Q: The target is a DUF2750 domain-containing protein from Cytophagales, and the starting binder is a 64-residue minibinder.

Target: MKAKKGSLNPSTVQEIPLALSKENVKWLLKDIINGQSKYTHFDFAEWCYRQMAPIIQQDIELEDIGIESDVWEVICDVDAQWELFLVNTLPHQELIRADFSQVRLPLDWFSSWYKKLEK

Starting binder: SRELLIKYLQQYKPGVITAEEAIDLFKEEGVEFDGEYNPDDPDYNDLLIKQGLARHLAEMAAAQ

Predicted complex (target, then binder):
Amino acid sequence: MKAKKGSLNPSTVQEIPLALSKENVKWLLKDIINGQSKYTHFDFAEWCYRQMAPIIQQDIELEDIGIESDVWEVICDVDAQWELFLVNTLPHQELIRADFSQVRLPLDWFSSWYKKLEK
Amino acid sequence: SRELLIKYLQQYKPGVITAEEAIDLFKEEGVEFDGEYNPDDPDYNDLLIKQGLARHLAEMAAAQ
């Protein structure tokens, strides 16, 4: 079975060189909410997937890498909701082109994810 | 539950479970699909899964 679609088009995805941590997820979310991010929504969703996928593939315990459950839930939800938004929003022909750099999620979704990490 | 459906999606996307396994798990959770697993068309299966899940989650939200 194929990996995530977005990972097959590296020319449209900017790499986010940050490790997975609550602080980094909150920072990325805040920058998007404030309109100050240099990353697209696609860049952020792809980053969440790239953090999540090896943990699932290797059955890594979150405790062993110091990741809290709320952080895990948020990055998984971002990845899932991004994918579902694409299929609900774009016609089939756009889904096969895999250039999602212009796709934007509702900003209140980022606010909701940020709020989950404040507690 | 929404959390369980998301868990299965996240196992499917990185290849921990196959498309056929994912479809079976989603059906057990009550997701209905507008088509059947096709072993010869992985892109069709991928779209079938994601669209079926997206519709199901929208129906759950509307039932609130």
């Amino acid at each position: 079975m194929k990996a995530k679609k977005g990972s097959l088009n590296p020319s449209t995805v900017q790499e986010i060189p940050l490790a997975l941590s609550k602080e980094n997820v909150k920072w990325l979310l805040k920058d998007i909410i404030n309109g100050q991010s240099k990353y697209t929504h696609f860049d952020f969703a792809e980053w969440c997937y790239r953090q999540m996928a090896p943990i699932i593939q290797q059955d890594i315990e979150l405790e062993d890498i110091g990741i809290e459950s709320d952080v895990w839930e948020v990055i998984c939800d971002v990845d899932a909701q991004w994918e579902l938004f694409l299929v609900n929003t774009l016609p089939h022909q756009e889904l096969i082109r895999a250039d999602f750099s212009q796709v934007r999620l509702p900003l209140d979704w980022f606010s909701s994810w940020y709020k989950k990490l404040e507690k | 539950s929404r959390e369980l459906l998301i868990k299965y999606l996240q196992q499917y996307k990185p290849g921990v479970i196959t498309a056929e396994e994912a479809i079976d798990l989603f059906k057990e959770e009550g997701v209905e699909f507008d088509g059947e697993y096709n072993p010869d068309d992985p892109d069709y299966n991928d779209l079938l899964i994601k669209q079926g899940l997206a519709r199901h989650l929208a129906e759950m939200a509307a039932a609130q």

How does this design sit on the target?

A: Every structure and binding effect here is a computed prediction, with nothing measured. The binder lays two helices against a helical face of the target. On helix 1, I6 rests on target A80, and Q10 touches target M52 and hydrogen-bonds to the C76 backbone. Binder K13 lies against target Y49 and forms salt bridges with D79 and E83. Binder P14 and the loop residue V16 cover target A53, I56 and Q57. On helix 3, K50 pairs with target E83, while L47, Q51, L53 and L57 meet the target's hydrophobic L84, V87 and L95. Each variant is made from, and compared with, the best design so far: the incumbent.

Q: Should D43T with D46E go into the affinity-maturation round?

A: No; the pair is predicted to undermine binding severely. Neither helix 3 aspartate has a stable contact with the target, and the variant cannot be placed reliably. The contacts don't explain the loss, and it can't be pinned on either mutation.

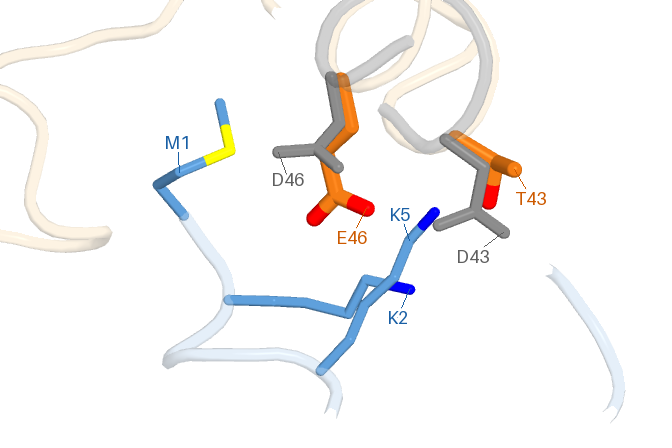
D43T and D46E overlaid on the earlier pose near target M1, K2 and K5, with old side chains gray, new ones orange and target residues blue. Throughout, dashed lines are the polar contacts of just the one model drawn; the description keeps to bonds found in a majority of the models.

Q: Would L47V make a stronger or a weaker candidate?

A: Neither; its predicted binding is about equivalent. On helix 3, L47 touches target L95, and the shorter valine touches both L95 and H92. Either hydrophobic side chain seems adequate here, and the starting design stays.

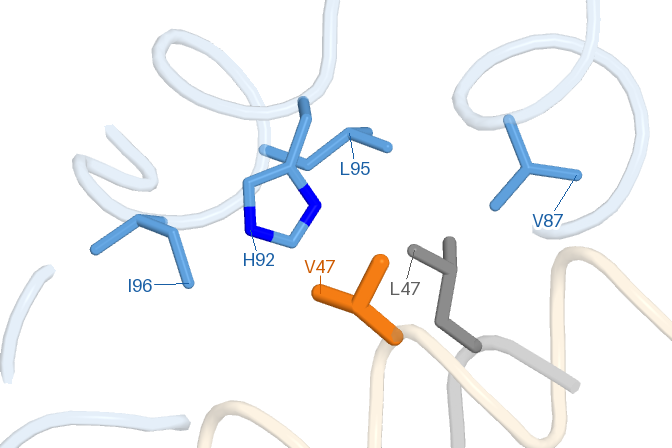
L47V beside target V87, H92, L95 and I96.

Q: Suppose K13E were introduced. What would happen to binding?

A: It is predicted to weaken sharply. Lysine pairs with target D79 and E83, whereas the glutamate variant finds no convincing placement. Putting a negative charge beside those carboxylates probably causes repulsion.

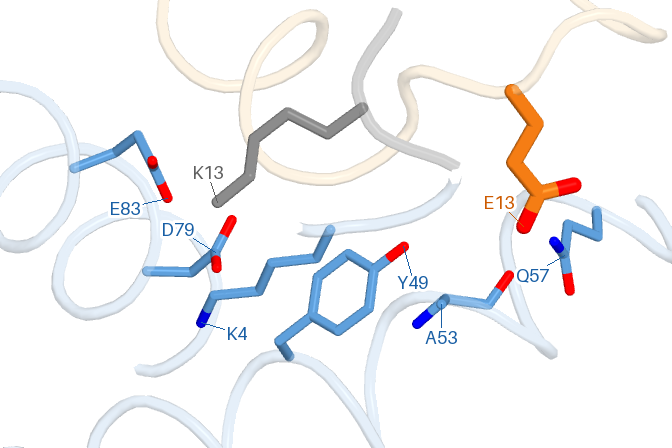
K13E overlaid on the earlier pose, with target Y49, D79 and E83.

Q: Should K13R go into the maturation round?

A: Yes; it boosts predicted binding greatly, and this variant becomes the incumbent. Arginine keeps the contact with target Y49 and the salt bridges to D79 and E83. It also packs against E83, which binder K50 stops doing. Its broad, flat guanidinium group may fit this aromatic and acidic patch better than lysine's compact charged tip.

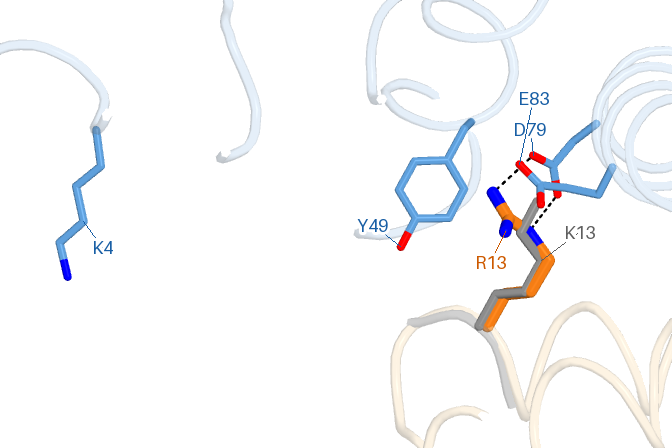
K13R among target Y49, D79 and E83.

Q: Is a variant with L9F and P14V a stronger or a weaker candidate?

A: Stronger, by the prediction, and both mutations are carried forward. Binder L9 touches only target A80, while the larger phenylalanine also reaches E83 and L84. At position 14, valine keeps proline's contacts with target A53, I56 and Q57, including the hydrogen bond from its backbone to Q57, and adds Y49. Binder K50 also gains contact with target L84. Fuller hydrophobic packing may help, as may removing a proline from helix 1, but neither mutation can be credited alone.

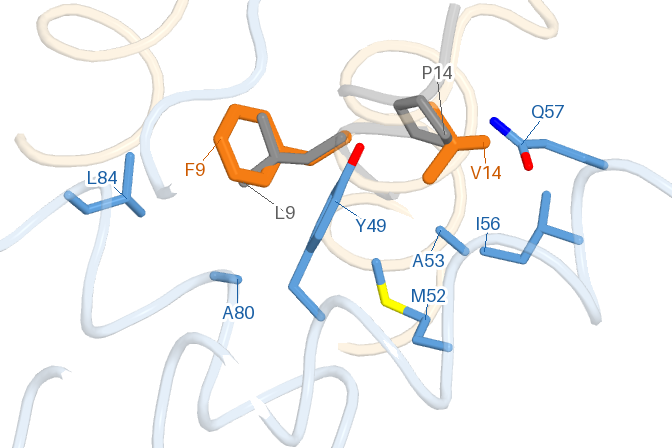
L9F and P14V with target Y49, A53, I56, Q57, A80 and L84.

Q: What would happen if Y12D and T18S were introduced?

A: Binding is expected to weaken drastically. Neither Y12 in helix 1 nor T18 in the following loop holds a lasting target contact, yet the variant has no dependable binding pose. Losing the aromatic ring might unsettle the binder's own fold, though the contacts offer no explanation and the mutations aren't separated.

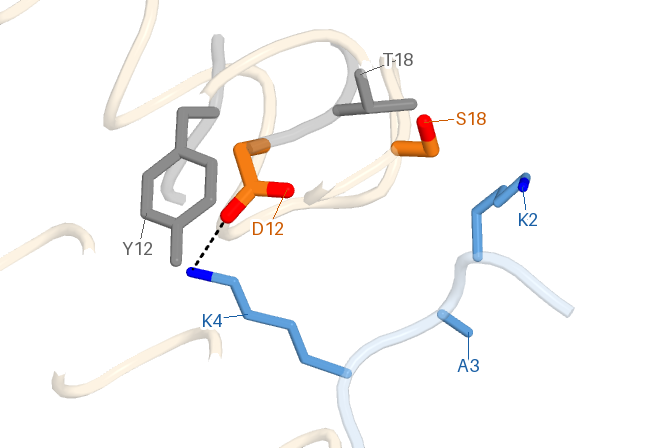
Y12D and T18S with target K2, A3 and K4.

Q: Does D43E belong in the maturation round?

A: It's optional; predicted binding is essentially unaffected. Binder D43 only grazes target K4, and glutamate keeps the same charge without finding a regular partner. The incumbent keeps aspartate.

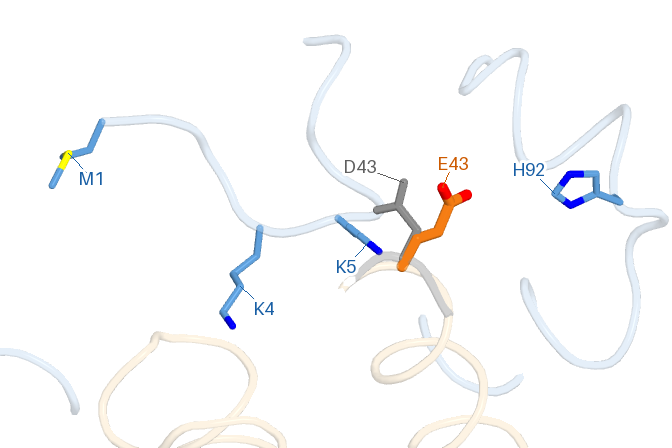
D43E near target M1, K4, K5 and H92.

Q: Would the reversion R13K be stronger or weaker in this background?

A: Much weaker, the prediction says, so R13 stays. Lysine still touches target Y49 and bridges to D79 and E83, but its packing shifts from E83 to D79. That is a small change for so large a loss, and it suggests that matching the charge doesn't make these residues interchangeable.

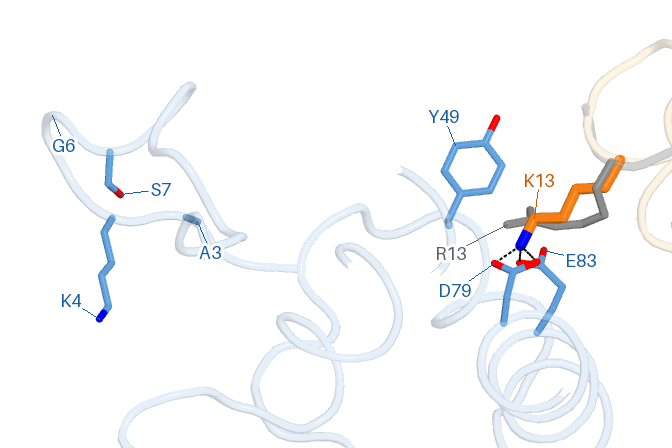
R13K with target K4, Y49, D79 and E83.

Q: Suppose D43W and L47W went in together. How would binding respond?

A: Little change is expected. Binder W43 rests against target H92, where aspartate only brushed K4, and W47 touches target V87 just as the incumbent's leucine does. This part of helix 3 seems to accept bulk without rewarding it, and the pair isn't kept.

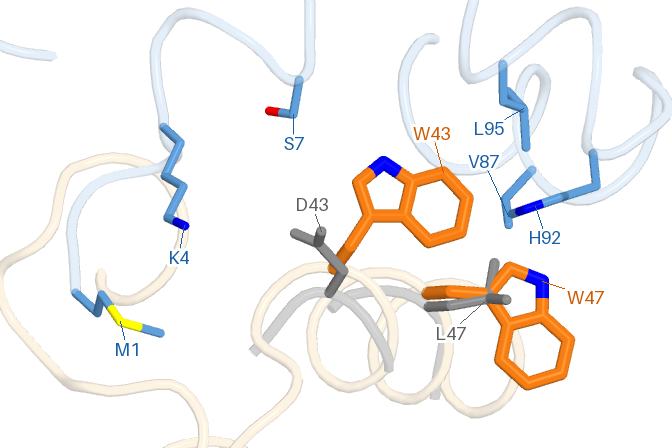
D43W and L47W near target K4, V87, H92 and L95.

Q: Should Q10N go into the maturation round?

A: Yes; it improves predicted binding and joins the incumbent. Asparagine preserves the glutamine's contact with target M52 and its hydrogen bonds to D79 and the C76 backbone. It also packs against C76, which binder I6 ceases to touch. Being one methylene shorter, it may make the same bonds with a snugger fit and less flexibility to lose.

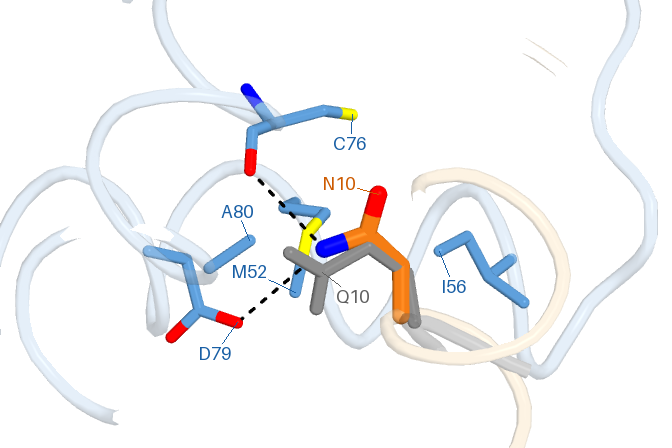
Q10N beside target M52, C76, D79 and A80.

Q: Would V14L be a stronger or a weaker candidate?

A: Far weaker, as modelled. Leucine touches target Y49, A53, I56 and Q57 as valine does, but the backbone hydrogen bond to Q57 disappears. Binder N10, R13 and V16 lose their packing against target C76, Y49 and I56, respectively. Binder I6 regains target C76, while binder E3 comes up against the like-charged target E73. The longer side chain seems to push helix 1 out of its seat, so valine stays.

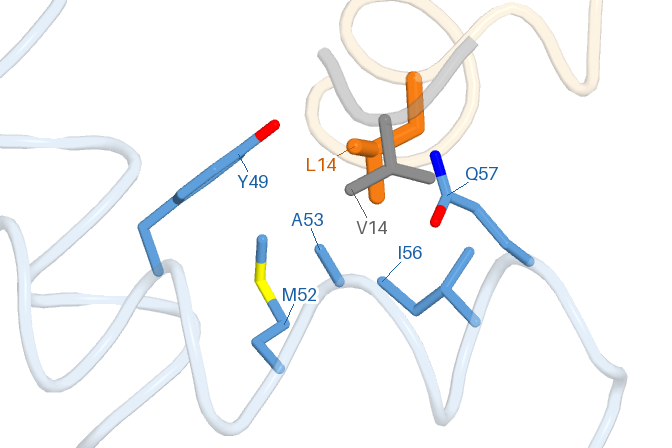
V14L among target Y49, A53, I56 and Q57.

Q: What would R2N together with I6H do to binding?

A: They are predicted to weaken it. Near the start of helix 1, R2 forms a salt bridge with target D77, and asparagine makes no lasting contact in its place. Binder I6 sits on target A80, whereas histidine only skims D77 and Q81. The lost charge pair, the lost hydrophobic contact or both could be responsible.

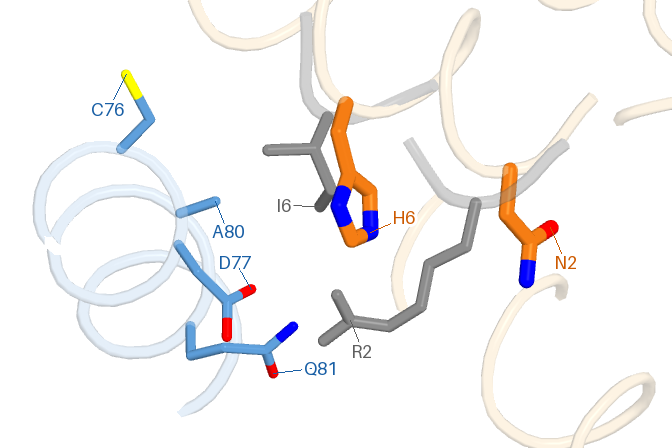
R2N and I6H near target C76, D77, A80 and Q81.

Q: Is R13A one for the maturation round?

A: It's optional; computed binding is about the same, and the incumbent keeps arginine. Alanine scarcely reaches target Y49, D79 and E83, giving up arginine's packing and salt bridges, so the contacts don't account for the tie. Perhaps those interactions only just repay the cost of stripping water from a charged side chain, a cost that alanine avoids and lysine recovers less well.

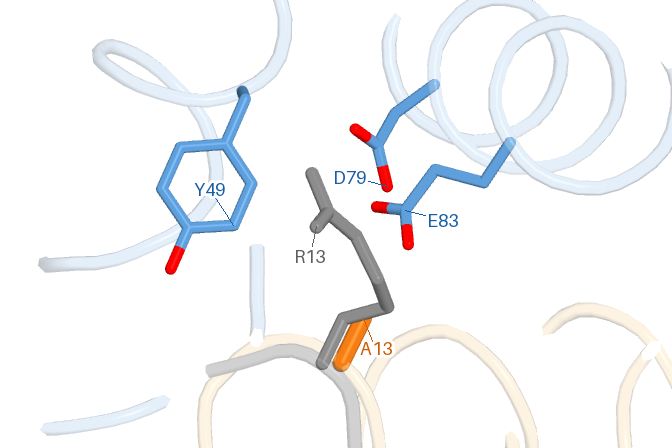
R13A facing target Y49, D79 and E83.

Q: Would K50R make the candidate stronger or weaker?

A: Neither; the two are predicted to bind about equally. From helix 3, both side chains form a salt bridge with target E83 and lie against L84 and V87. Either long, positive residue appears to serve, and lysine stays.

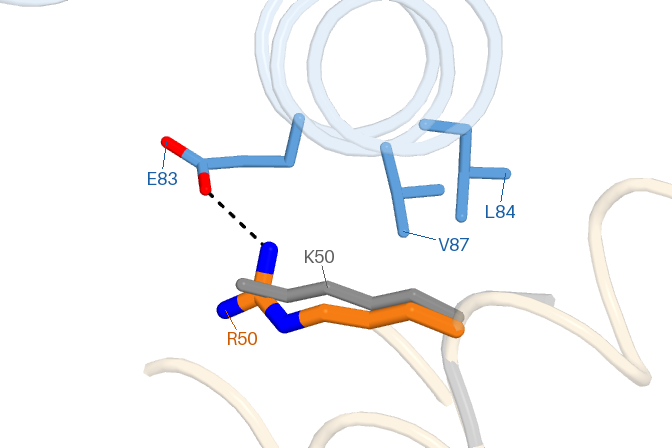
K50R beside target E83, L84 and V87.

Q: Suppose R13K were introduced now that the binder carries N10. What would happen?

A: Predicted binding again falls steeply. Lysine matches arginine's packing against target Y49 and E83 and its salt bridges to D79 and E83. Elsewhere, binder N10 loses its packing against target C76, and binder Q51 gains target V87. These shifts hardly explain the size of the drop, but the preference for arginine over lysine holds across backgrounds.

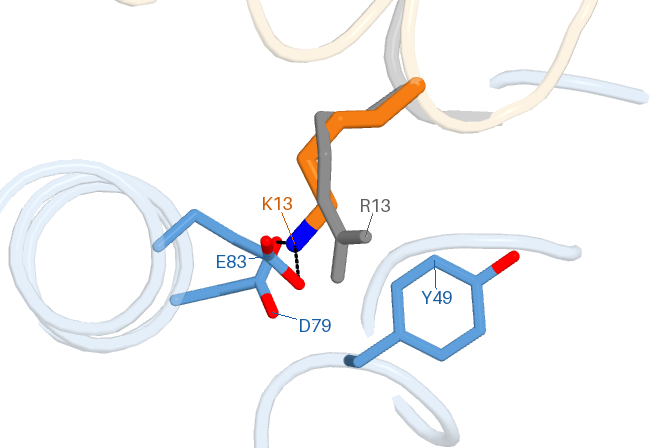
R13K beside target Y49, D79 and E83.

Q: Should Q11M go into the maturation round?

A: It's optional; modelled binding hardly moves. Glutamine and methionine both make only glancing contact with target I56, so this helix 1 position probably lies too far out for extra hydrophobicity to matter. The incumbent is unchanged.

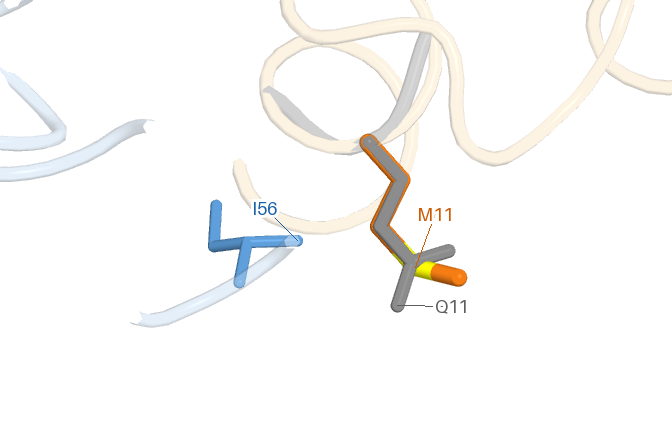
Q11M near target I56.

Q: Would N10Q with K50R give a stronger or a weaker candidate?

A: A much weaker one, according to the prediction. Glutamine keeps the hydrogen bonds and the contact with target M52, but packs against D79 instead of C76. Binder R50 holds on to target E83 and V87 but loses L84, and binder V16 loses target Q57. Since K50R alone is about neutral, suspicion falls on the longer amide at position 10, though the combination may also matter.

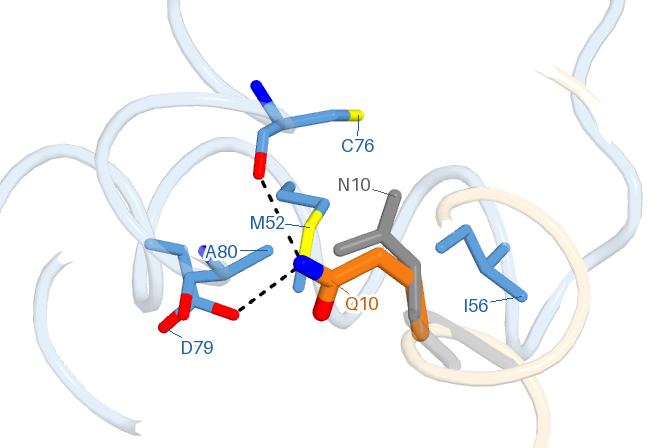
N10Q with target M52, C76, D79 and A80.

Q: And what would N10I do to binding?

A: It is expected to weaken it, so asparagine stays. Isoleucine touches target M52 and C76 and adds packing against I56, D79 and A80, but its side chain cannot hydrogen-bond to D79 or the C76 backbone. Wider packing apparently fails to make up for taking away those polar groups' partner.

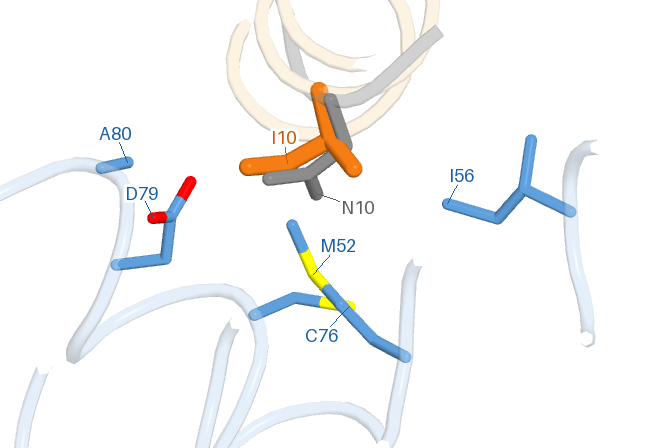
N10I among target M52, I56, C76, D79 and A80.

Q: Which design comes out best overall?

A: The one carrying L9F, Q10N, K13R and P14V. It is predicted to bind far better than the starting design, and its interface is modelled with confidence.

Final binder: SRELLIKYFNQYRVGVITAEEAIDLFKEEGVEFDGEYNPDDPDYNDLLIKQGLARHLAEMAAAQ

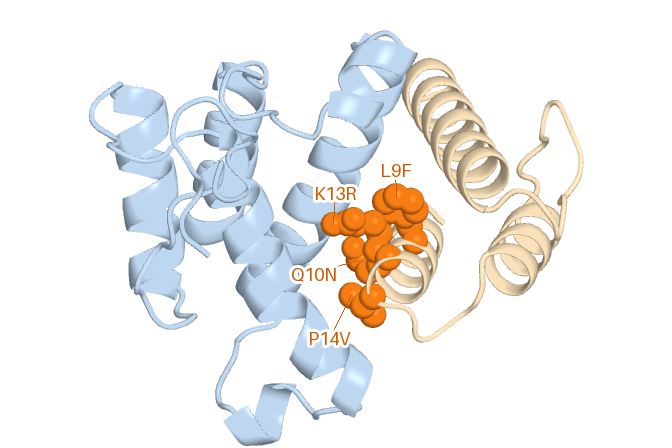
The whole final complex, with the target pale blue, the binder pale orange and the side chains that differ from the start as orange spheres.

Q: What does this target want from a binder?

A: The predictions favor a closely fitted helix 1 that covers hydrophobic surface while suiting the acidic residues around it. At binder position 10 they favor asparagine, a short amide that bonds to target D79 and the C76 backbone. Phenylalanine at 9 and valine at 14 are favored as a pair, the ring spanning target A80, E83 and L84, and the compact valine sitting among Y49, A53, I56 and Q57. At 13, arginine does far better than lysine, although alanine's equal showing warns against treating its salt bridges as essential.

Around that core, binder R2 and I6 offer a positive charge to target D77 and a hydrophobic side chain to A80, and binder V16 covers target I56 and Q57. Helix 3 supplies lysine or arginine at 50 for target E83, with the nonpolar L47, L53 and A54 over target L84 and V87.

The predictions disfavor glutamate or lysine at 13, leucine at 14, and glutamine or isoleucine at 10, as well as R2N with I6H. Binder positions 11, 43 and 47 accept some substitutions without gain. Lying outside the interface is no guarantee of tolerance, however: D43T with D46E, and Y12D with T18S, both carry large predicted losses in binding.